The target was the thioredoxin domain-containing protein of Enterococcus mundtii.

Target sequence: MVYIGRPTCPDCHEFEPVLRDVLNDASEKIFYYNTDEARKIDSKKLDDIAENLSIDAVPTLIKISDGEVIYKKSGKQTKASILEFLHFGDNGKEHESG

Starting antibody Fv, with heavy chain (HC) and light chain (LC) each numbered sequentially: VH: QVQLQQSGADLVRPGASVKLSCTASGFTFTNYMMHWVKQRPEQGLEWIGRIDPEDGETKYAPKFQDKATLTADTSSNTAYLQLSSLTSEDTAVYYCGRLYGKDSWGQGTTLTVSS VL: DIVMTQSQKLMSTSVGDRVSITCKASQIINNNVAWYQQKPGQSPKPLIYLASTRQTGVPDRFTGSGSGTDFTLTINNVQSDDLADYFCLQYGSFPLTFGAGTKLELK

In silico complex, binder last:
């Protein structure tokens, strides 16, 4: 799971303590993509990554499988929403049926 | 201790609406999704949907999308299941619960729809 | 919708036996599978989540296993108190879906 945020974002400041509590309780680890740091390194690469992953806001949580985003939650999330998101995997597609 | 106390048994007529309640204690109500499950003797367990008590966001199983409305009142730590346009198919036991992980179920509410 | 199939509706056993109750998903799923025990007139009692993690207070003779499409609840050294209905649940995608249940009874 990847958390996309930046230190200069007020919504990220409200979200990060909630996310940290959930991850600590679940003993889960996360990759943090800091868009402030990414912009300092290579702002064009940041723009390309954000476009390719359809990331248009921070904070955002994503799950990636085989290079593809399979789940995304944009904006501040509640503790219940983060807990639910942790449990969803790459098997969520319903079969097309009558 | 975690407890989910559901409203008592109800007998209603077809075509009416009913609102079932589920009051939480022993945990922070707004930290967990509240799920609702229908059980009929020969049909087993059917997930109706869930609500996030913090912001009121809901998800429903498709077959309950036009039948059920989930709400929550954070001032009373109570979740509600409203069922509309009742038919005999709505006769069942209804459970509220936190599912998977820190799991806890209410005692169930028996709803009987009878003319 | 992901269908969870419990092919055995009824299983007969004896005290002290090992019993395996199976649940098959209609497609490959992650390990977000739970198991519940239910006795007549009672609400479901949680046993297992994440396919293999026991809920607090559940005896270690209950074990969950499996991945992909095939999930199993195994009860070692069956006790008379274990005679109940058993349901699986997948909670990895919406809508959440239960198996139809397996009743465990004495021979």
């Amino acid at each position: 799971m990847v958390y996309i945020g930046r230190p200069t974002c007020p919504d990220c400041h409200e979200f990060e303590p909630v996310l940290r509590d959930v991850l600590n309780d679940a003993s889960e680890k996360i990759f943090y993509y800091n868009t402030d740091e990414a912009r300092k390194i290579d702002s064009k690469k940041l723009d390309d990554i954000a476009e390719n992953l359809s990331i248009d806001a921070v904070p955002t949580l994503i799950k990636i499988s085989d290079g593809e985003v399979i789940y995304k939650k944009s904006g501040k999330q509640t503790k219940a929403s983060i807990l639910e998101f942790l449990h969803f995997g790459d098997n969520g597609k319903e079969h097309e049926s009558g | 201790q975690v407890q989910l106390q559901q409203s008592g048994a109800d007998l209603v007529r077809p075509g009416a609406s009913v609102k079932l309640s589920c009051t939480a204690s022993g945990f922070t109500f707004t930290n967990y999704m509240m799920h609702w499950v229908k059980q009929r003797p020969e049909q087993g367990l059917e997930w109706i949907g869930r609500i996030d008590p913090e912001d009121g966001e809901t998800k429903y199983a498709p077959k309950f999308q036009d039948k059920a409305t989930l709400t929550a009142d954070t001032s009373s730590n109570t979740a509600y299941l409203q069922l509309s346009s009742l038919t005999s198919e709505d006769t069942a036991v209804y459970y509220c619960g936190r599912l998977y992980g820190k799991d806890s179920w209410g005692q169930g509410t028996t709803l009987t729809v009878s003319s | 919708d992901i269908v969870m199939t419990q092919s055995q509706k009824l299983m007969s056993t004896s005290v002290g036996d090992r019993v395996s109750i199976t649940c098959k998903a209609s497609q490959i799923i992650n390990n977000n599978v739970a198991w519940y025990q239910q006795k007549p007139g009672q609400s479901p009692k949680p046993l297992i989540y994440l396919a293999s993690t026991r809920q607090t207070g559940v005896p270690d003779r209950f074990t969950g296993s499996g991945s992909g499409t095939d999930f199993t609840l195994t009860i070692n050294n069956v006790q008379s108190d274990d005679l109940a209905d058993y349901f699986c649940l997948q909670y990895g995608s919406f809508p959440l879906t239960f198996g139809a249940g397996t009743k465990l009874e004495l021979k």

All structures and outcomes here were computed by a prediction model, and real binding may differ.

For the HC M33H + LC I29V + LC N32R mutant, the interface was predicted to bind worse than the starting one. In CDR-H1, His33 hydrogen-bonded to target Glu84 but gave up methionine's contact with Ser81. In CDR-L1, Val29 still touched target Asn91, while Arg32 gained a salt bridge to target Asp90 and came close to the similarly charged Lys63. That repulsion or the lost packing may have outweighed the new bonds.

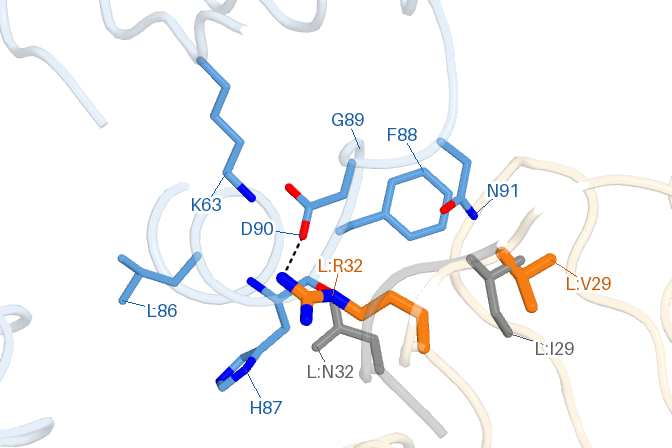
LC N32R and LC I29V near target Lys63, His87, Asp90 and Asn91, with old side chains gray, new ones orange and target residues blue. Here and below, any dashes link polar atoms that lie close in one sampled model; a bond that most other predictions lack is treated as absent in the text.

Once HC D52T + LC Q27I + LC G92R was introduced, the predicted interaction weakened sharply. The model could not place the antibody reliably, so the new contacts were unknown. LC Gln27 and Gly92 had only grazed the target, whereas HC Asp52 in CDR-H2 had hydrogen-bonded to target Thr78, a bond the shorter threonine might not reach.

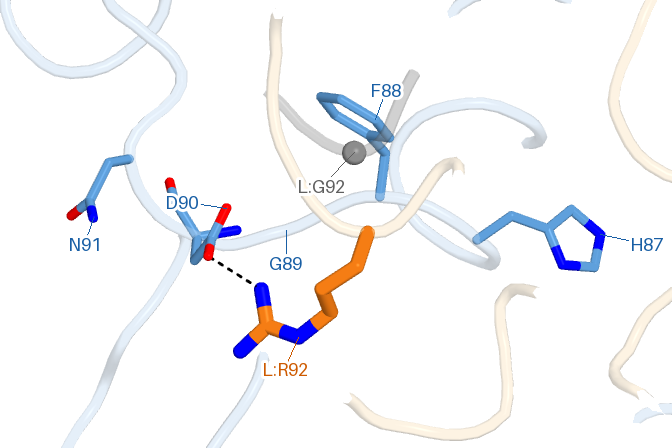
LC G92R beside the target stretch from His87 to Asn91.

With LC Y91E, the antibody became a tighter binder in the model, and this mutant became the incumbent. Glutamate at this CDR-L3 position lay against target His87, as tyrosine had. Meanwhile HC Tyr100 in CDR-H3 gained contacts with target Glu84 and Phe88, including a hydrogen bond to Glu84. Removing a bulky ring may have let that tyrosine settle in, and an acid is a plausible partner for histidine.

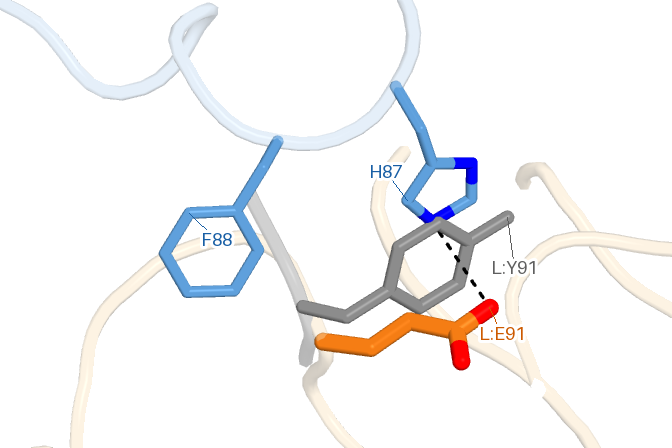
LC Y91E with target His87 and Phe88.

The HC T30E + HC R50Y + HC Y100G mutant was classed as strongly affinity-reducing in the prediction, with no dependable binding mode. Thr30 had been peripheral, but Arg50 had formed a salt bridge to target Glu84, and Tyr100 had spanned Glu84, His87 and Phe88. Losing both that charge and that ring probably stripped the center of the interface.

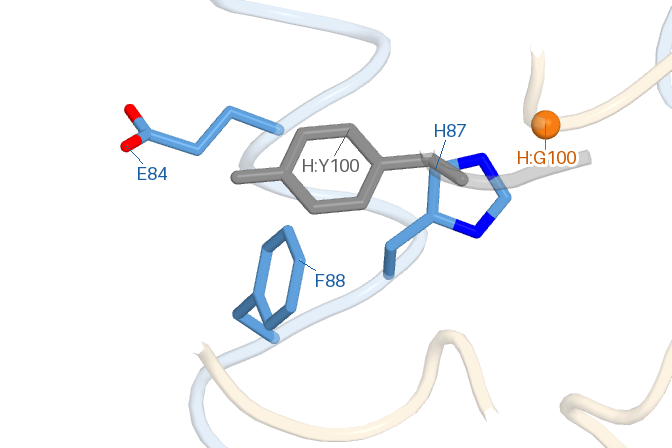
HC Y100G with target Glu84, His87 and Phe88.

Bearing HC M33H + LC F94L + LC L96K, the antibody was expected to bind far less strongly, and its position was again uncertain. HC Met33 had rested on the target helix, while LC Phe94 and Leu96 had both met target Phe88. A smaller side chain and a charged one would plausibly make a poorer cradle for that ring.

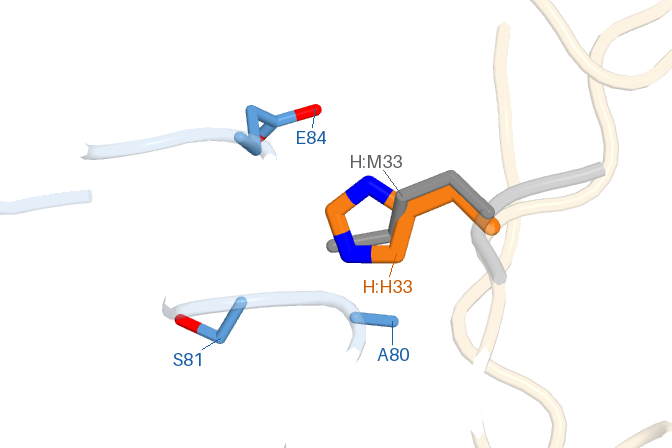
HC M33H, laid onto the incumbent's pose, with target Ala80, Ser81 and Glu84.

LC F94Y on its own seemed to hurt predicted binding. Tyrosine kept phenylalanine's contacts with target Glu84 and Phe88 and added a hydrogen bond to Glu84, but HC Tyr100 lost its own bond to that residue. In this background, the exchange apparently did not pay.

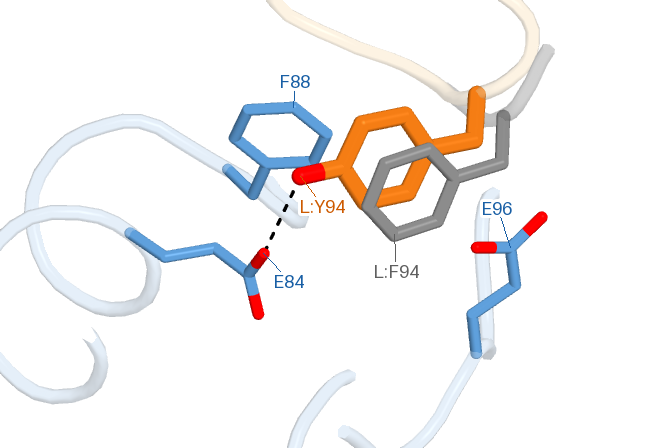
LC F94Y with target Glu84, Phe88 and Glu96.

For HC T30N + LC I28V + LC G92R, predicted binding was about the same, and the incumbent stayed. HC position 30 still only brushed target Ala80, and LC position 28 made no lasting contact. LC Arg92 formed backbone-mediated hydrogen bonds with target Tyr71 and Asn91, which brought no evident net benefit.

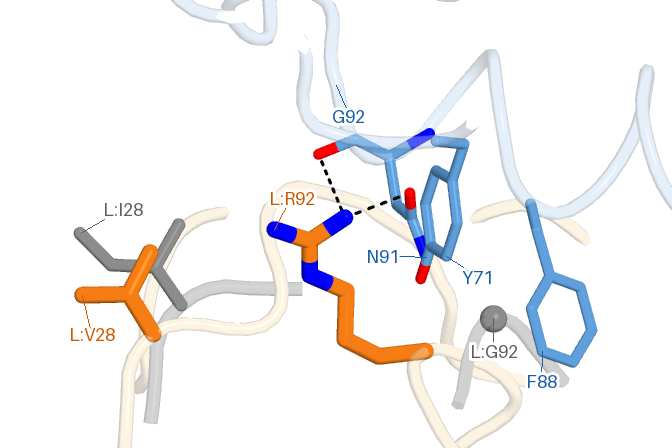
LC G92R and LC I28V with target Tyr71, Phe88, Asn91 and Gly92.

After HC Y32F + HC E54S + LC S93V was introduced, the modelled interaction weakened. HC Phe32 preserved the contact with target Leu83, but HC Ser54 scarcely reached target Thr78, where glutamate had rested. LC Val93 also lost a faint contact with target Asn91. Thinner coverage at these edges may explain the decline.

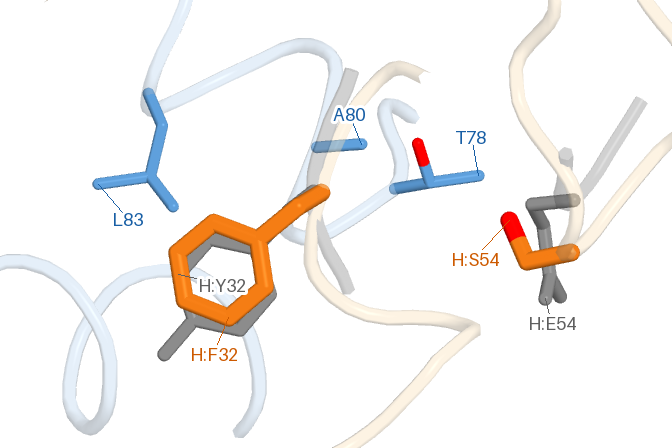
HC Y32F and HC E54S with target Thr78, Ala80 and Leu83.

HC Y32P + LC N32R + LC F94L made the antibody a weaker predicted binder, and its pose moved. HC Pro32 no longer covered target Leu83, and LC Leu94 kept target Phe88 but lost Glu84. LC Arg32 retained the hydrogen bond to the backbone of target His87, which apparently could not make up for the missing aromatic rings.

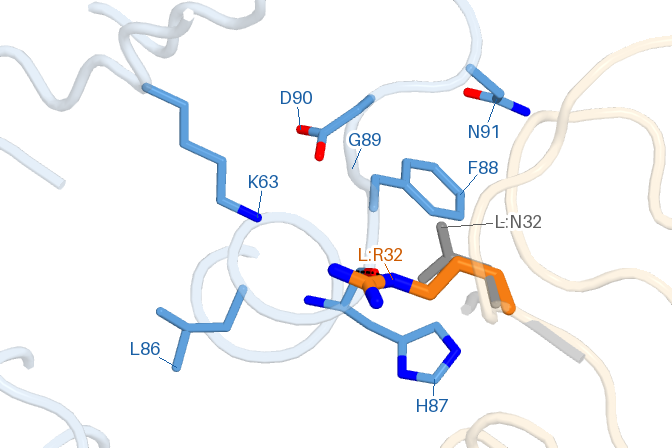
LC N32R with target Lys63 and the stretch from Leu86 to Asn91.

The LC E91D + LC G92I + LC F94Y mutant was classed as affinity-enhancing by the model and became the incumbent. The shorter LC Asp91 hydrogen-bonded to target His87 through both side chain and backbone, and LC Ile92 paired backbone to backbone with target Gly89. LC Tyr94 again bonded to target Glu84, from which HC Tyr100 withdrew. Since F94Y alone had been unfavorable, the gain probably came from its neighbors or from the combination.

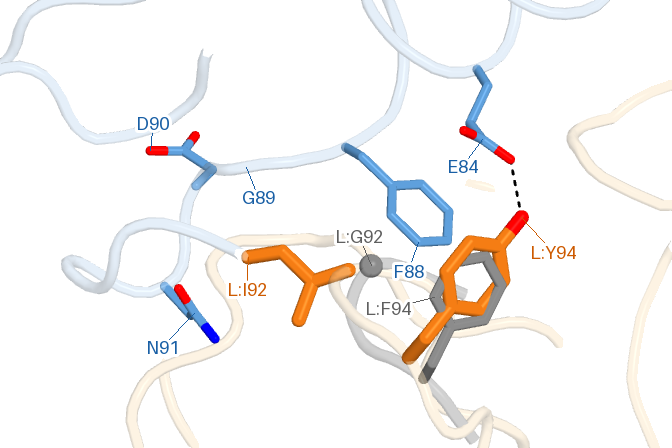
LC F94Y and LC G92I with target Glu84, Phe88, Gly89, Asp90 and Asn91.

Bearing just HC N31I, the antibody was predicted to bind much less strongly, and no trustworthy pose emerged. Asn31 in CDR-H1 had lain against target Lys79 and made a backbone hydrogen bond with Ala80. A branched, hydrophobic side chain may suit the lysine poorly or disturb that backbone pairing.

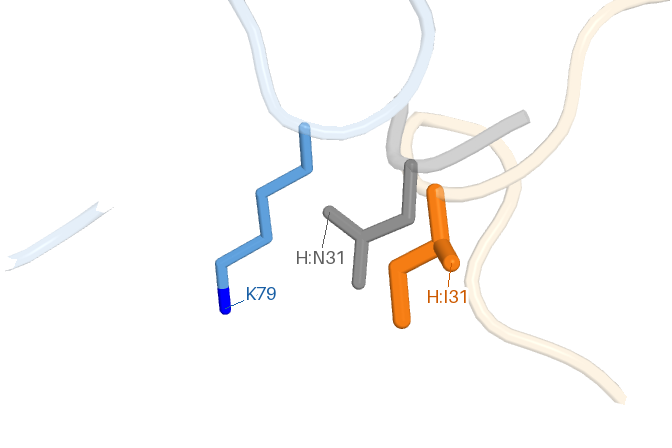
HC N31I, laid onto the incumbent's pose, beside target Lys79.

HC D52E + HC E54S + LC D91A looked very harmful to predicted binding, leaving the placement unresolved. Both HC residues had contacted target Thr78, and alanine could not reproduce LC Asp91's side-chain bond to target His87. Disturbing both sites together was a likely cause.

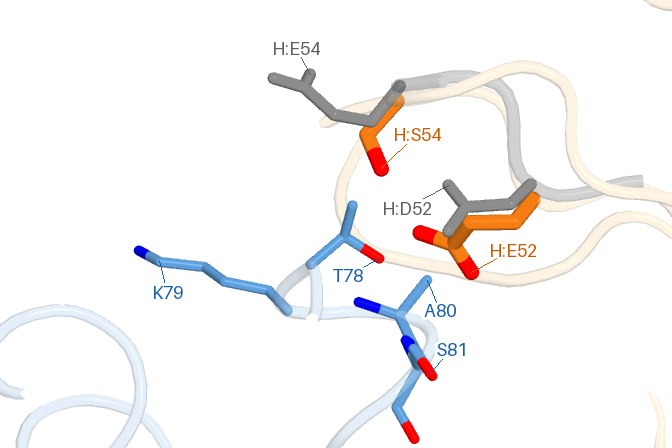
HC D52E and HC E54S, laid onto the incumbent's pose, with target Thr78 through Ser81.

For HC T30R + LC N30K + LC Y94K, the interface was expected to bind worse. HC Arg30 stayed marginal. LC Lys94 formed a salt bridge with target Glu84 and still touched Phe88, and HC Tyr100 regained its bond to Glu84. However, the pose shifted, and hydrogen bonds from LC positions 30 and 92 to the backbone of target Asp90 and Gly89 disappeared. The looser hold on that loop may have cost more than the salt bridge returned.

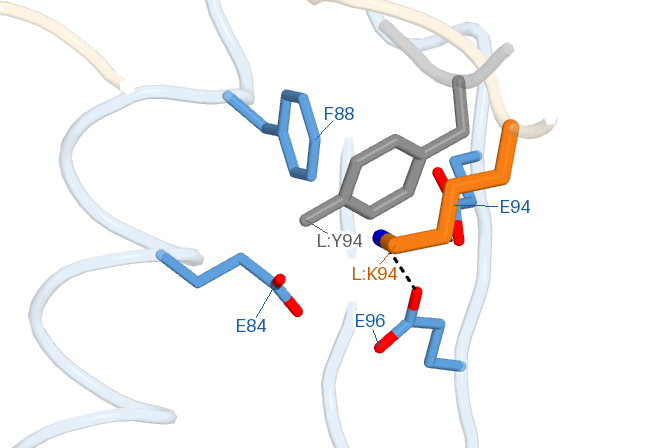
LC Y94K with target Glu84, Phe88, Glu94 and Glu96.

Once HC Y100L + LC D91E + LC Y94A was introduced, the computed interaction weakened greatly. HC Leu100 still reached target His87 and Phe88, and also Glu84. But LC Glu91 lost the hydrogen bonds to His87, and LC Ala94 left Glu84 and only skimmed Phe88. Much of CDR-L3's grip was gone, which likely explained the fall.

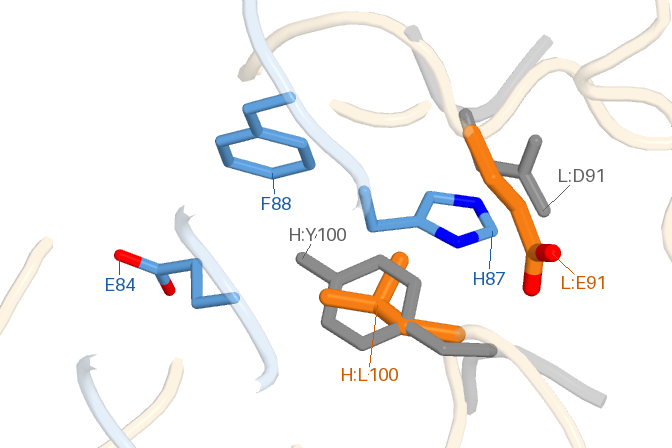
HC Y100L and LC D91E with target Glu84, His87 and Phe88.

With HC N31D + LC L50N + LC S93T, the antibody became a tighter predicted binder and took over as incumbent. HC Asp31 kept the backbone bond to target Ala80 and added a salt bridge to Lys79. LC Thr93 hydrogen-bonded to target Asp90, where serine had bonded to Asn91, and LC Asn50 in CDR-L2 remained on the fringe of His87. The charge pairing was an appealing explanation, but the pose also moved, and no mutation was tested separately.

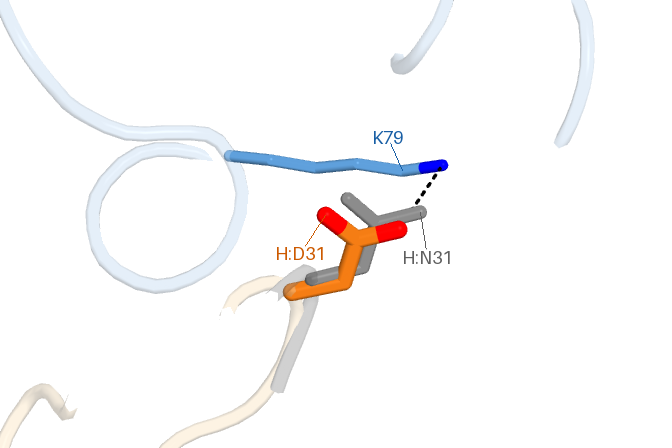
HC N31D beside target Lys79.

The model classed HC D31Q + HC D52I + HC Y100F as strongly affinity-reducing and could not settle on a pose. Glutamine removed the charge facing target Lys79, and isoleucine could not supply a side-chain hydrogen bond to target Thr78. Phenylalanine kept the ring at HC position 100 without its hydroxyl. These polar losses could not be ranked against one another.

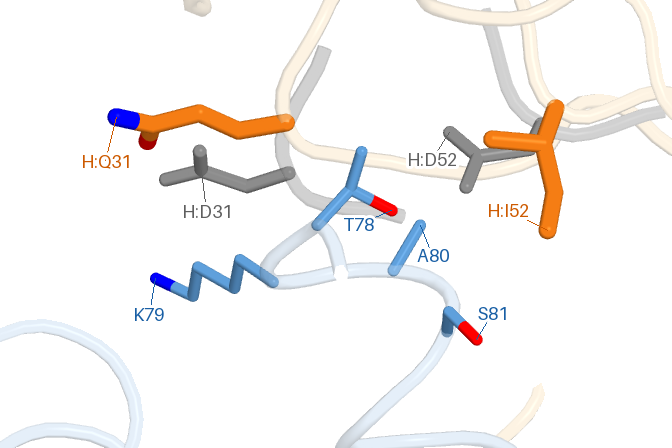
HC D52I and HC D31Q, laid onto the incumbent's pose, with target Thr78 through Ser81.

Bearing HC D31T + HC M33H + LC Y94F, the antibody was expected to bind far less strongly. HC Thr31 kept the backbone bond to target Ala80 but lost the Lys79 salt bridge, and HC His33 again traded target Ser81 for a hydrogen bond to Glu84. LC Phe94 lost its bond to Glu84 while HC Tyr100 regained one. Most contacts survived, so they did not fully explain so large a drop.

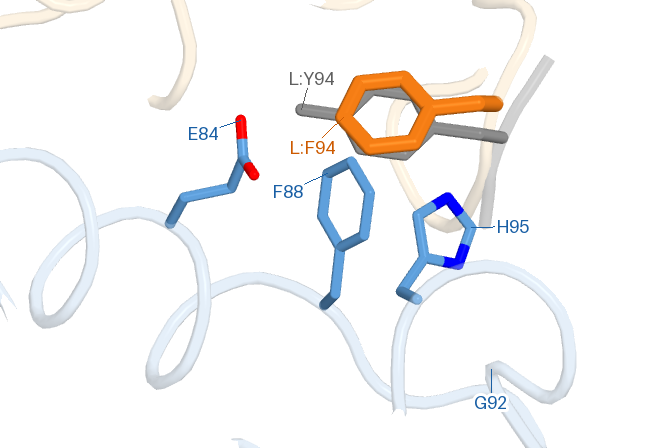
LC Y94F with target Glu84, Phe88, Gly92 and His95.

The best design overall carried HC N31D + LC L50N + LC Y91D + LC G92I + LC S93T + LC F94Y. It was predicted to bind far better than the start, with a confidently modelled interface.

Final sequence: VH: QVQLQQSGADLVRPGASVKLSCTASGFTFTDYMMHWVKQRPEQGLEWIGRIDPEDGETKYAPKFQDKATLTADTSSNTAYLQLSSLTSEDTAVYYCGRLYGKDSWGQGTTLTVSS VL: DIVMTQSQKLMSTSVGDRVSITCKASQIINNNVAWYQQKPGQSPKPLIYNASTRQTGVPDRFTGSGSGTDFTLTINNVQSDDLADYFCLQDITYPLTFGAGTKLELK

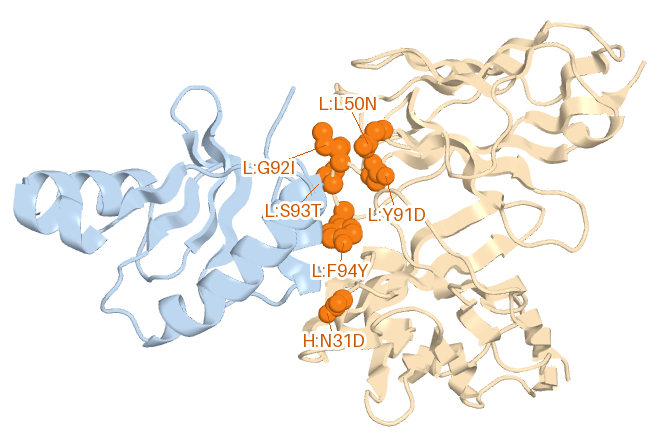
The whole final complex, with the target pale blue, the binder pale orange and side chains that differ from the start as orange spheres.

The predictions favored a binder that gripped the target helix from Lys79 to His87 and the loop residues on either side. At one end, they favored an acid at HC 31 facing target Lys79, with HC Asp52 and Glu54 against target Thr78. Along the helix, the best design kept HC Tyr32 on target Leu83, HC Met33 over Ala80, Ser81 and Glu84, and HC Arg50 paired with Glu84. Around target His87 and Phe88, the preferred set was a short acid at LC 91, aromatic rings at HC 100 and LC 94, and hydrophobic LC Leu96. LC Asn32, Ile92 and Thr93 added hydrogen bonds to target His87, Gly89 and Asp90.

The predictions argued against isoleucine at HC 31. Less directly, since these mutations came in groups, they disfavored histidine at HC 33, arginine at LC 32, replacing HC Asp52 and shrinking the aromatic residues. A new hydrogen bond or salt bridge was often no gain when it came at the expense of existing contacts.